Scientist: What is the target, and what are we starting from? These are the sequences I have.

Target: MGIHTEVSPGLSSFRKVAEVVVAQVADNYLFVPATAPTYAQIHADIVGALQILWKNLEFKVTPSFNSFSMSFDFRLDIDKDDPIFFSVIYSWDNSDF

Starting binder: QVQLVESGGGLVQPGGSLRLSCAASGFTFSDYNMNWYRQVPGQGLEWVTSILLYGFPLYADSVKGRFTVSRDNPKSTVSLQMNSLKPEDTGVYYCMARLIYRPSNRHWGQGTQVTVSS

Folding the sequences together gives this model.
């Protein structure tokens, strides 16, 4: 019993999976100090999880961080001549802290 | 009424096993990532493991290979099998449910005590 791990084709499906992974990995560090090593580890954990979920997909995740948010720019090489680009933003929410 | 109820905690010797369970009600369980955190004596909360709504597990390095998380969507439960327990695993274990599209929508259980001692 479980949710299918197969990802539907199309941009909205890949973005939804990325959003789920980014949000969850960021939450894993909810009580860890927000420092440069922490941000690097978050980025590494996102890439690691997606390498398993998207095991036959070449992709790149480029992070950007500021005091209020993390942004992850995705490049997915689904079709060798037509890569897909999108961004996922995770913002700190004061109501959670 | 949203509710998360943890169970299965107890006292166990080092090297032993425990199975924690978290029963959820009052929300659409299949839309949520499920999490286990622990409060270790003298320290803050520490993330232990998560299982995404897609069934994909994530583990903290300190528990990889020893702990296994699973979910049963029809029964609205998440389970944590803890093997090869160490004194360092002692703490109050909390279940947390997160709605993936609203970061502020987190629900916490009351916790269950796990004590690993000779």
């Amino acid at each position: 019993m479980g949710i299918h791990t197969e990802v539907s084709p199309g941009l909205s499906s890949f973005r939804k999976v990325a959003e789920v992974v980014v949000a969850q990995v960021a939450d894993n560090y909810l009580f860890v100090p927000a420092t440069a090593p922490t941000y690097a580890q978050i980025h590494a954990d996102i890439v690691g999880a997606l390498q398993i979920l998207w095991k036959n997909l070449e992709f790149k995740v480029t992070p950007s961080f500021n005091s209020f948010s993390m942004s992850f720019d995705f490049r997915l090489d689904i079709d060798k001549d037509d890569p897909i680009f999108f961004s996922v933003i995770y913002s700190w929410d004061n109501s959670d802290f | 009424q949203v509710q998360l109820v943890e169970s299965g905690g107890g006292l166990v010797q080092p090297g032993g096993s425990l199975r924690l369970s978290c029963a959820a009600s009052g929300f659409t369980f299949s839309d949520y990532n499920m999490n286990w955190y622990r409060q270790v004596p003298g320290q803050g909360l520490e993330w232990v493991t998560s299982i995404l709504l897609y069934g994909f597990p994530l583990y903290a390095d300190s528990v990889k290979g020893r702990f296994t998380v699973s979910r049963d969507n029809p029964k609205s439960t998440v389970s944590l099998q803890m093997n090869s327990l160490k004194p360092e695993d002692t703490g109050v274990y909390y279940c947390m449910a997160r709605l993936i599209y609203r970061p502020s929508n987190r629900h916490w259980g009351q916790g269950t005590q796990v004590t690993v001692s000779s």

Colleague: The target is a DUF7355 domain-containing protein, possibly just one domain of it. The binder is a nanobody, numbered sequentially along its chain. All the structures and binding effects here are predicted, not measured.

Scientist: Where is the site?

Colleague: Mainly on the target's helical stretch from K16 to N28, with L30 and F31 in a loop, A49, I52 and L53 also in helix, and Y90 on a strand.

Scientist: Is the N33I variant predicted to improve on the starting design?

Colleague: No, it is a step backward. N33, in CDR1, hydrogen-bonds to the target's Q24 and rests against it. With isoleucine, no reliable pose emerges, perhaps because a hydrocarbon side chain cannot partner that amide.

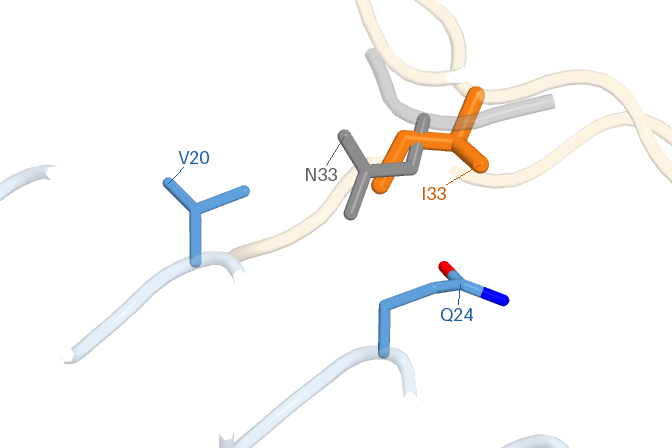
N33I near the target's V20 and Q24, with the old side chain gray, the new one orange and target residues blue. These views use one predicted model apiece and draw its polar contacts as dashes; the text counts only contacts that most of the models share.

Scientist: Would the R106Q variant lose grip on the target?

Colleague: Yes, its predicted grip loosens sharply. R106, in CDR3, forms salt bridges with the target's D27 and D96 and lies against L30 and D96. Glutamine is shorter and neutral, and the variant has no dependable pose, which suggests the charge matters.

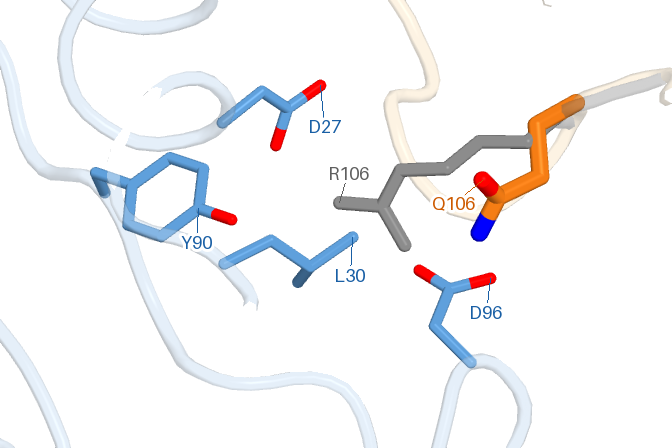
R106Q laid onto the earlier design's pose, with the target's D27, L30, Y90 and D96.

Scientist: Is Y101F worth pursuing for binding?

Colleague: No, it is predicted to bind far worse. Y101, in CDR3, has no consistent contact with the target, yet removing its hydroxyl leaves the binding pose uncertain. The contacts don't explain this.

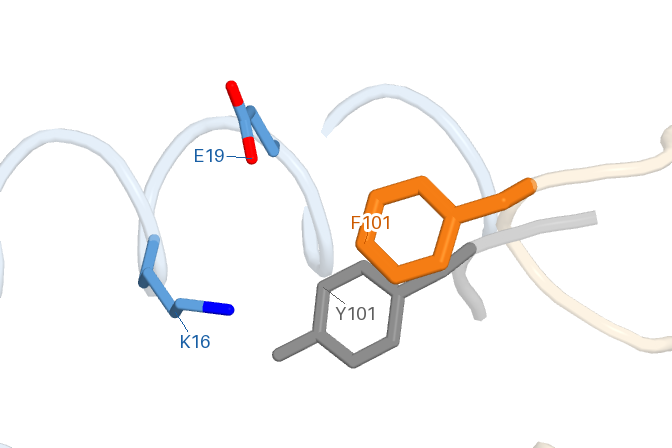
Y101F with the target's K16 and E19.

Scientist: Does N33M give better affinity than the starting design has?

Colleague: No, much poorer predicted affinity, and no trustworthy pose. Methionine is more flexible than isoleucine, but likewise a poor substitute for asparagine's hydrogen bond to the target's Q24. Both results suggest this spot prefers a small polar residue.

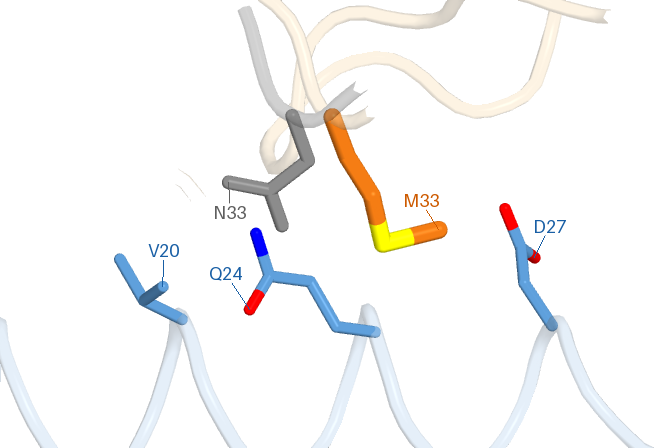
N33M with the target's V20, Q24 and D27.

Scientist: How does binding shift, if at all, with F56L?

Colleague: It shifts upward in the predictions, making this the current lead. In CDR2, leucine sits against the target's A49, I52 and L53, just as phenylalanine does, while the binder's L58 eases off the target's Q24. The smaller side chain may fit this hydrophobic patch more comfortably.

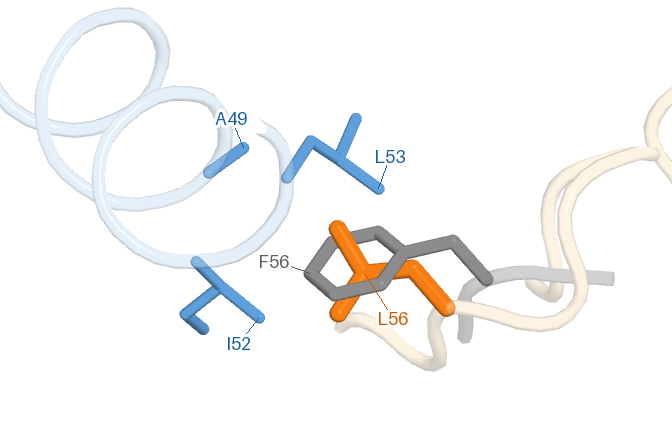
F56L with the target's A49, I52 and L53.

Scientist: If S50R were adopted, would it be worth keeping?

Colleague: No, predicted binding declines steeply. S50, in CDR2, tucks against the target's Q24 and hydrogen-bonds to Q24 and N28. Arginine yields no convincing pose, probably because it is too large for such close quarters.

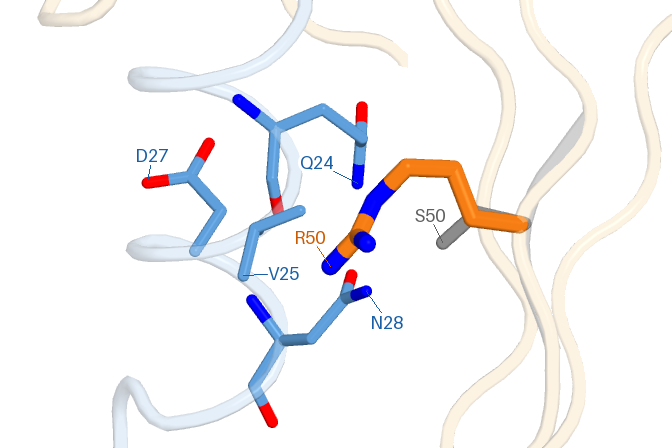
S50R laid onto the earlier design's pose, with the target's Q24, V25, D27 and N28.

Scientist: Is R106Y expected to improve on the current lead?

Colleague: No, it is a large step backward. In the current lead, R106 pairs with the target's D27 and leans on L30. Tyrosine offers bulk but no positive charge, and the pose becomes uncertain. Size alone apparently cannot replace the salt bridge.

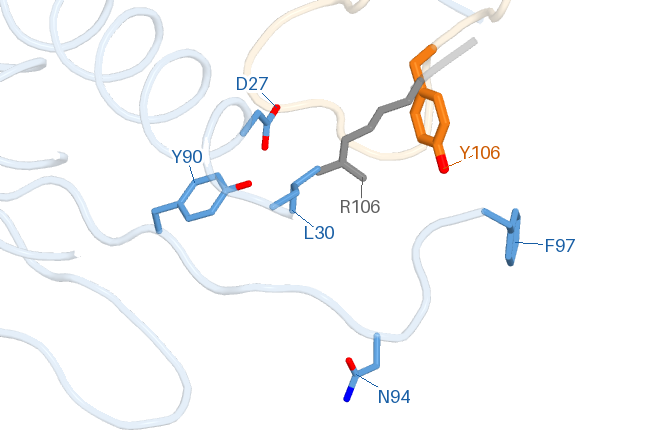
R106Y with the target's D27, L30, Y90, N94 and F97.

Scientist: Would the Y54F variant lose grip?

Colleague: No, its predicted grip stays about the same. Either ring at this CDR2 position covers the target's V17, V20 and L53, so the hydroxyl seems dispensable. The binder's R106 regains its salt bridge to the target's D96 without evident benefit. The current lead keeps tyrosine.

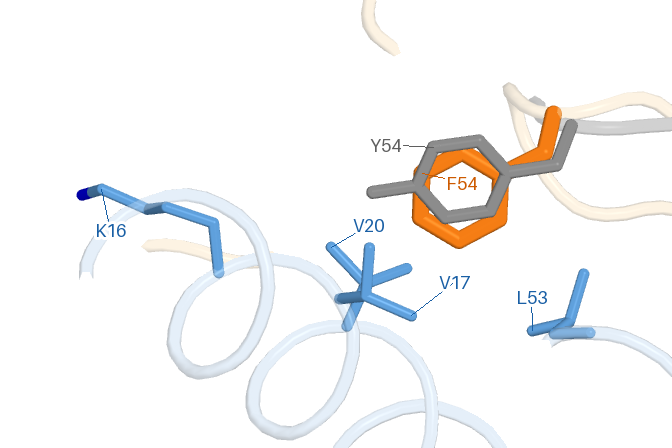
Y54F with the target's K16, V17, V20 and L53.

Scientist: Is N35K worth pursuing?

Colleague: No, it is predicted to bind much worse. N35, in CDR1, hydrogen-bonds to the target's Q24. Lysine instead hydrogen-bonds to Q24's backbone and to N28, and lies against D27 in a salt bridge. But the binder's Y54 and I100 both lose the target's V20. The longer side chain may buy polar contacts at the expense of hydrophobic packing.

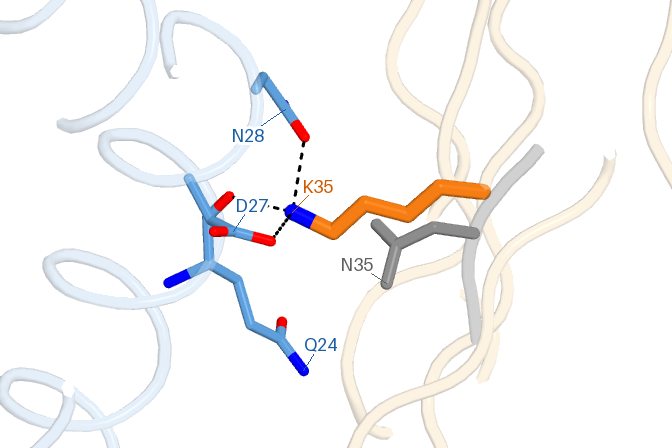
N35K with the target's Q24, D27 and N28.

Scientist: Does L56S give better affinity than the current lead has?

Colleague: No, far poorer predicted affinity. Leucine covers the target's A49, I52 and L53, whereas serine gives no reliable pose. Although trimming phenylalanine to leucine helps, the patch appears to need a substantial nonpolar side chain.

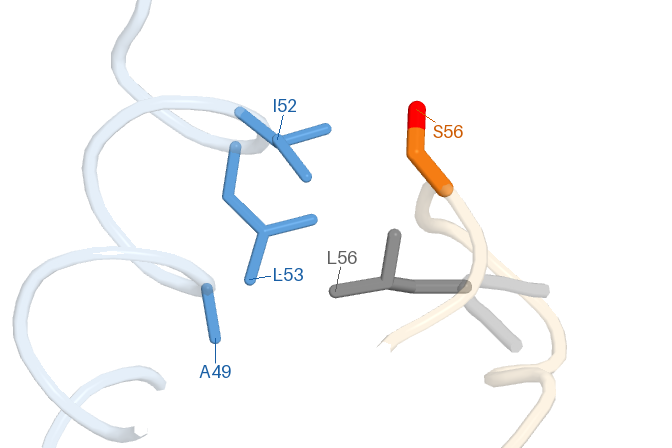
L56S with the target's A49, I52 and L53.

Scientist: How does binding shift with R106K?

Colleague: Downward, by prediction. Lysine preserves the salt bridge to the target's D27 but gives up L30. The binder's Y37 also loses its hydrogen bond to the target's D27 backbone, and I100 its contact with the target's A23. Charge seems to hold the pose, while arginine's longer reach and flat tip may add packing.

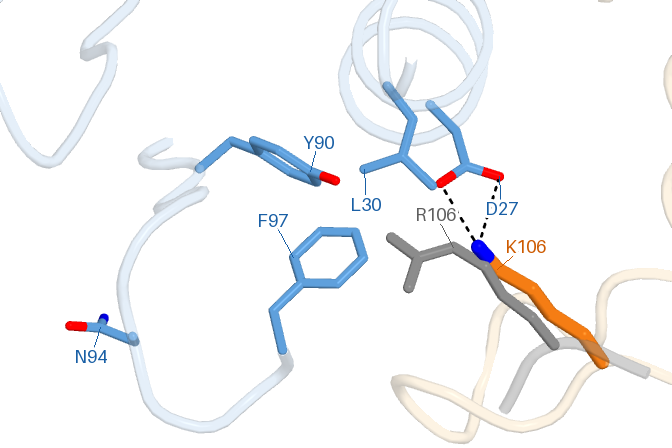
R106K with the target's D27, L30, Y90, N94 and F97.

Scientist: Would L58S be worth keeping?

Colleague: Yes, predicted binding improves, so F56L/L58S becomes the current lead. L58, in CDR2, only grazes the target's Q24, V25, N28 and A49, and serine merely brushes N28. The binder's R106 regains the target's D96, while S50 loses its hydrogen bond to the target's Q24 and I100 leaves the target's A23. The cause is unclear, though a small polar residue may suit this edge better than an underused leucine.

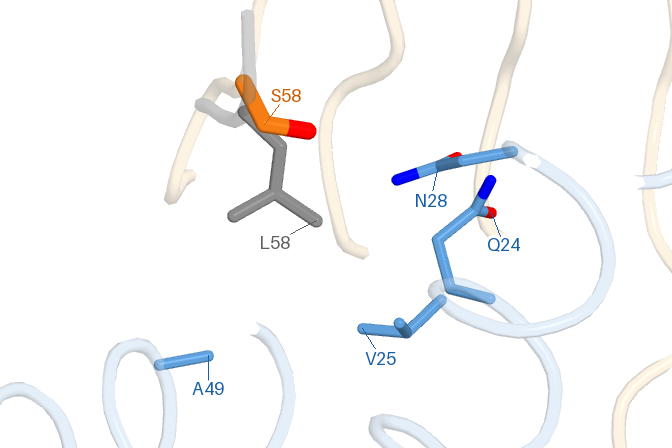
L58S with the target's Q24, V25, N28 and A49.

Scientist: Is L52S predicted to improve on the current lead?

Colleague: No, it is roughly equal and is not carried forward. The binder's L52, in CDR2, presses on the target's Q24, while serine only skims V20 and Q24. The binder's N33 and N35 lose their hold on Q24, but S50 and the L56 backbone gain hydrogen bonds to it, and Y37 reaches the target's L30. Those changes may offset each other.

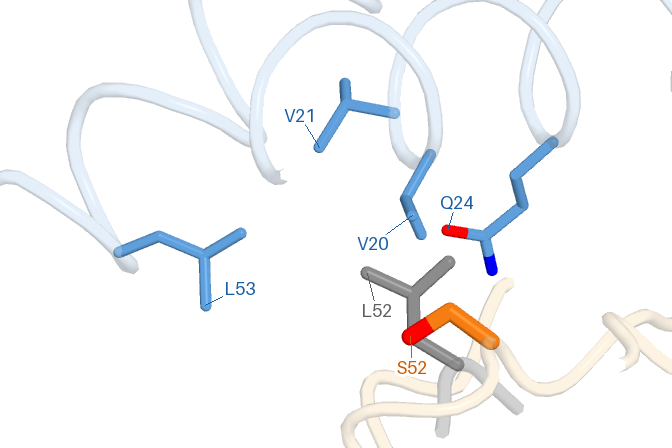
The binder's L52S with the target's V20, V21, Q24 and L53.

Scientist: Would L53F in the binder loosen its grip?

Colleague: Yes, the predicted grip loosens greatly. Both side chains at this CDR2 position meet the target's V20. With phenylalanine, though, the binder's Y54 loses the target's V17 and V20, and L56 loses the target's A49, even as S50 regains its hydrogen bond to the target's Q24. The bulkier ring may push its neighbours off the hydrophobic surface.

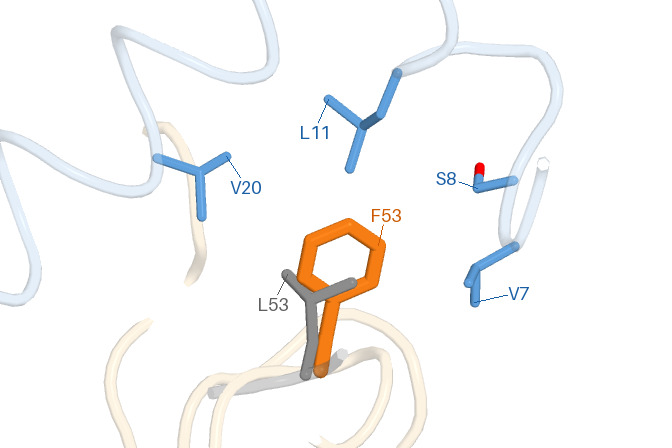
The binder's L53F with the target's V7, S8, L11 and V20.

Scientist: Is I100A worth pursuing?

Colleague: Yes, it is predicted to bind better and joins the current lead. Like isoleucine, alanine at this CDR3 position touches the target's V20, and now the binder's Y101 does too. The binder's R98 stops packing against the target's D27 but keeps their salt bridge. Less bulk may let the loop settle closer to the helix.

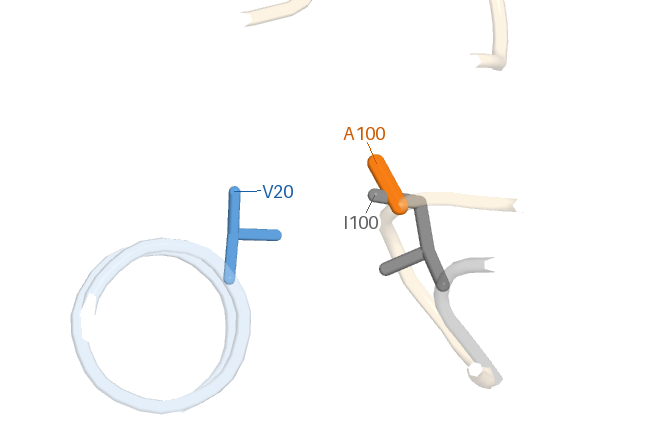
I100A with the target's V20.

Scientist: On this background, does R106Q give better affinity than the current lead has?

Colleague: No, predicted affinity is again far poorer. Arginine still pairs with the target's D27 and rests on L30, and glutamine again leaves no dependable pose. The gains elsewhere apparently cannot cover for the missing charge.

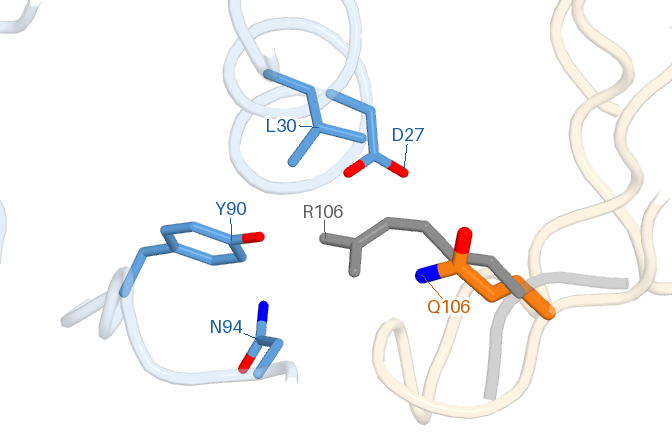
R106Q laid onto the earlier design's pose, with the target's D27, L30, Y90 and N94.

Scientist: How does binding shift with N105I?

Colleague: Downward in the predictions, so asparagine stays. Neither residue at this CDR3 position touches the target consistently. The binder's R106 and W108 come away from the target's L30 and F31, respectively. Meanwhile, the binder's S50 hydrogen-bonds to the target's Q24, and R98 packs against the target's D27 and hydrogen-bonds to its A23 backbone. The effect looks indirect, perhaps a change in loop shape.

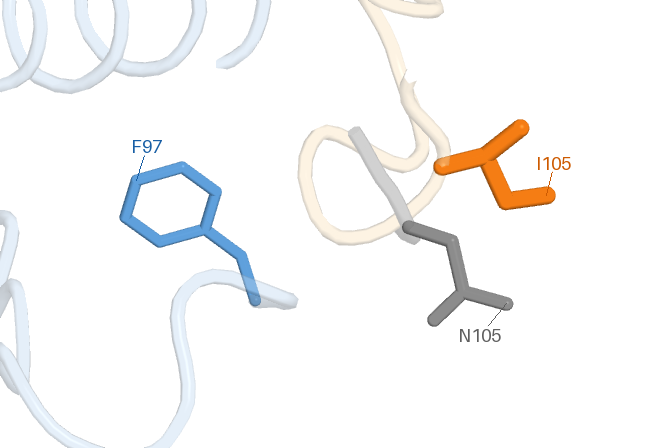
N105I with the target's F97.

Scientist: Which design comes out best overall?

Colleague: F56L/L58S/I100A, with a confidently modelled interface and far better predicted binding than the start.

Final binder: QVQLVESGGGLVQPGGSLRLSCAASGFTFSDYNMNWYRQVPGQGLEWVTSILLYGLPSYADSVKGRFTVSRDNPKSTVSLQMNSLKPEDTGVYYCMARLAYRPSNRHWGQGTQVTVSS

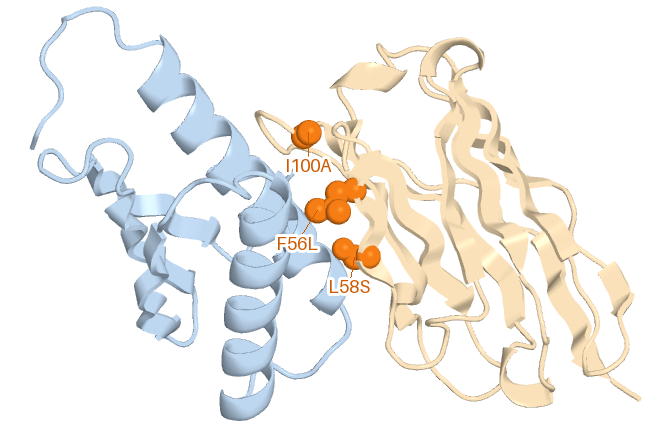
The final complex, with the target pale blue, the binder pale orange and the side chains that differ from the start as orange spheres.

Scientist: So what does this target want from a binder?

Colleague: The predictions favor a polar centre flanked by hydrophobic packing. The target's Q24 is met by the binder's N33, N35, S50 and L52, and its N28 by S50 and W47, with small polar side chains preferred at 33, 35 and 50. The target's D27 pairs with the binder's R98 and R106, and R98 also hydrogen-bonds to the target's Y90. Arginine beats every alternative tried at 106, where it also covers the target's L30.

On one flank, the binder's framework residues Y37, L45 and W108 surround the target's F31. On the other, the predictions favor an aromatic ring at binder position 54 for the target's V17, V20 and L53, and leucine at 56 for its A49, I52 and L53. Serine suits binder position 58, and alanine at 100 goes with Y101 reaching the target's K16 and V20.

In the binder, the predictions argue against hydrophobic replacements at 33 or 105, long basic side chains at 35 or 50, phenylalanine at 53 or 101, serine at 56, and losing the positive charge at 106.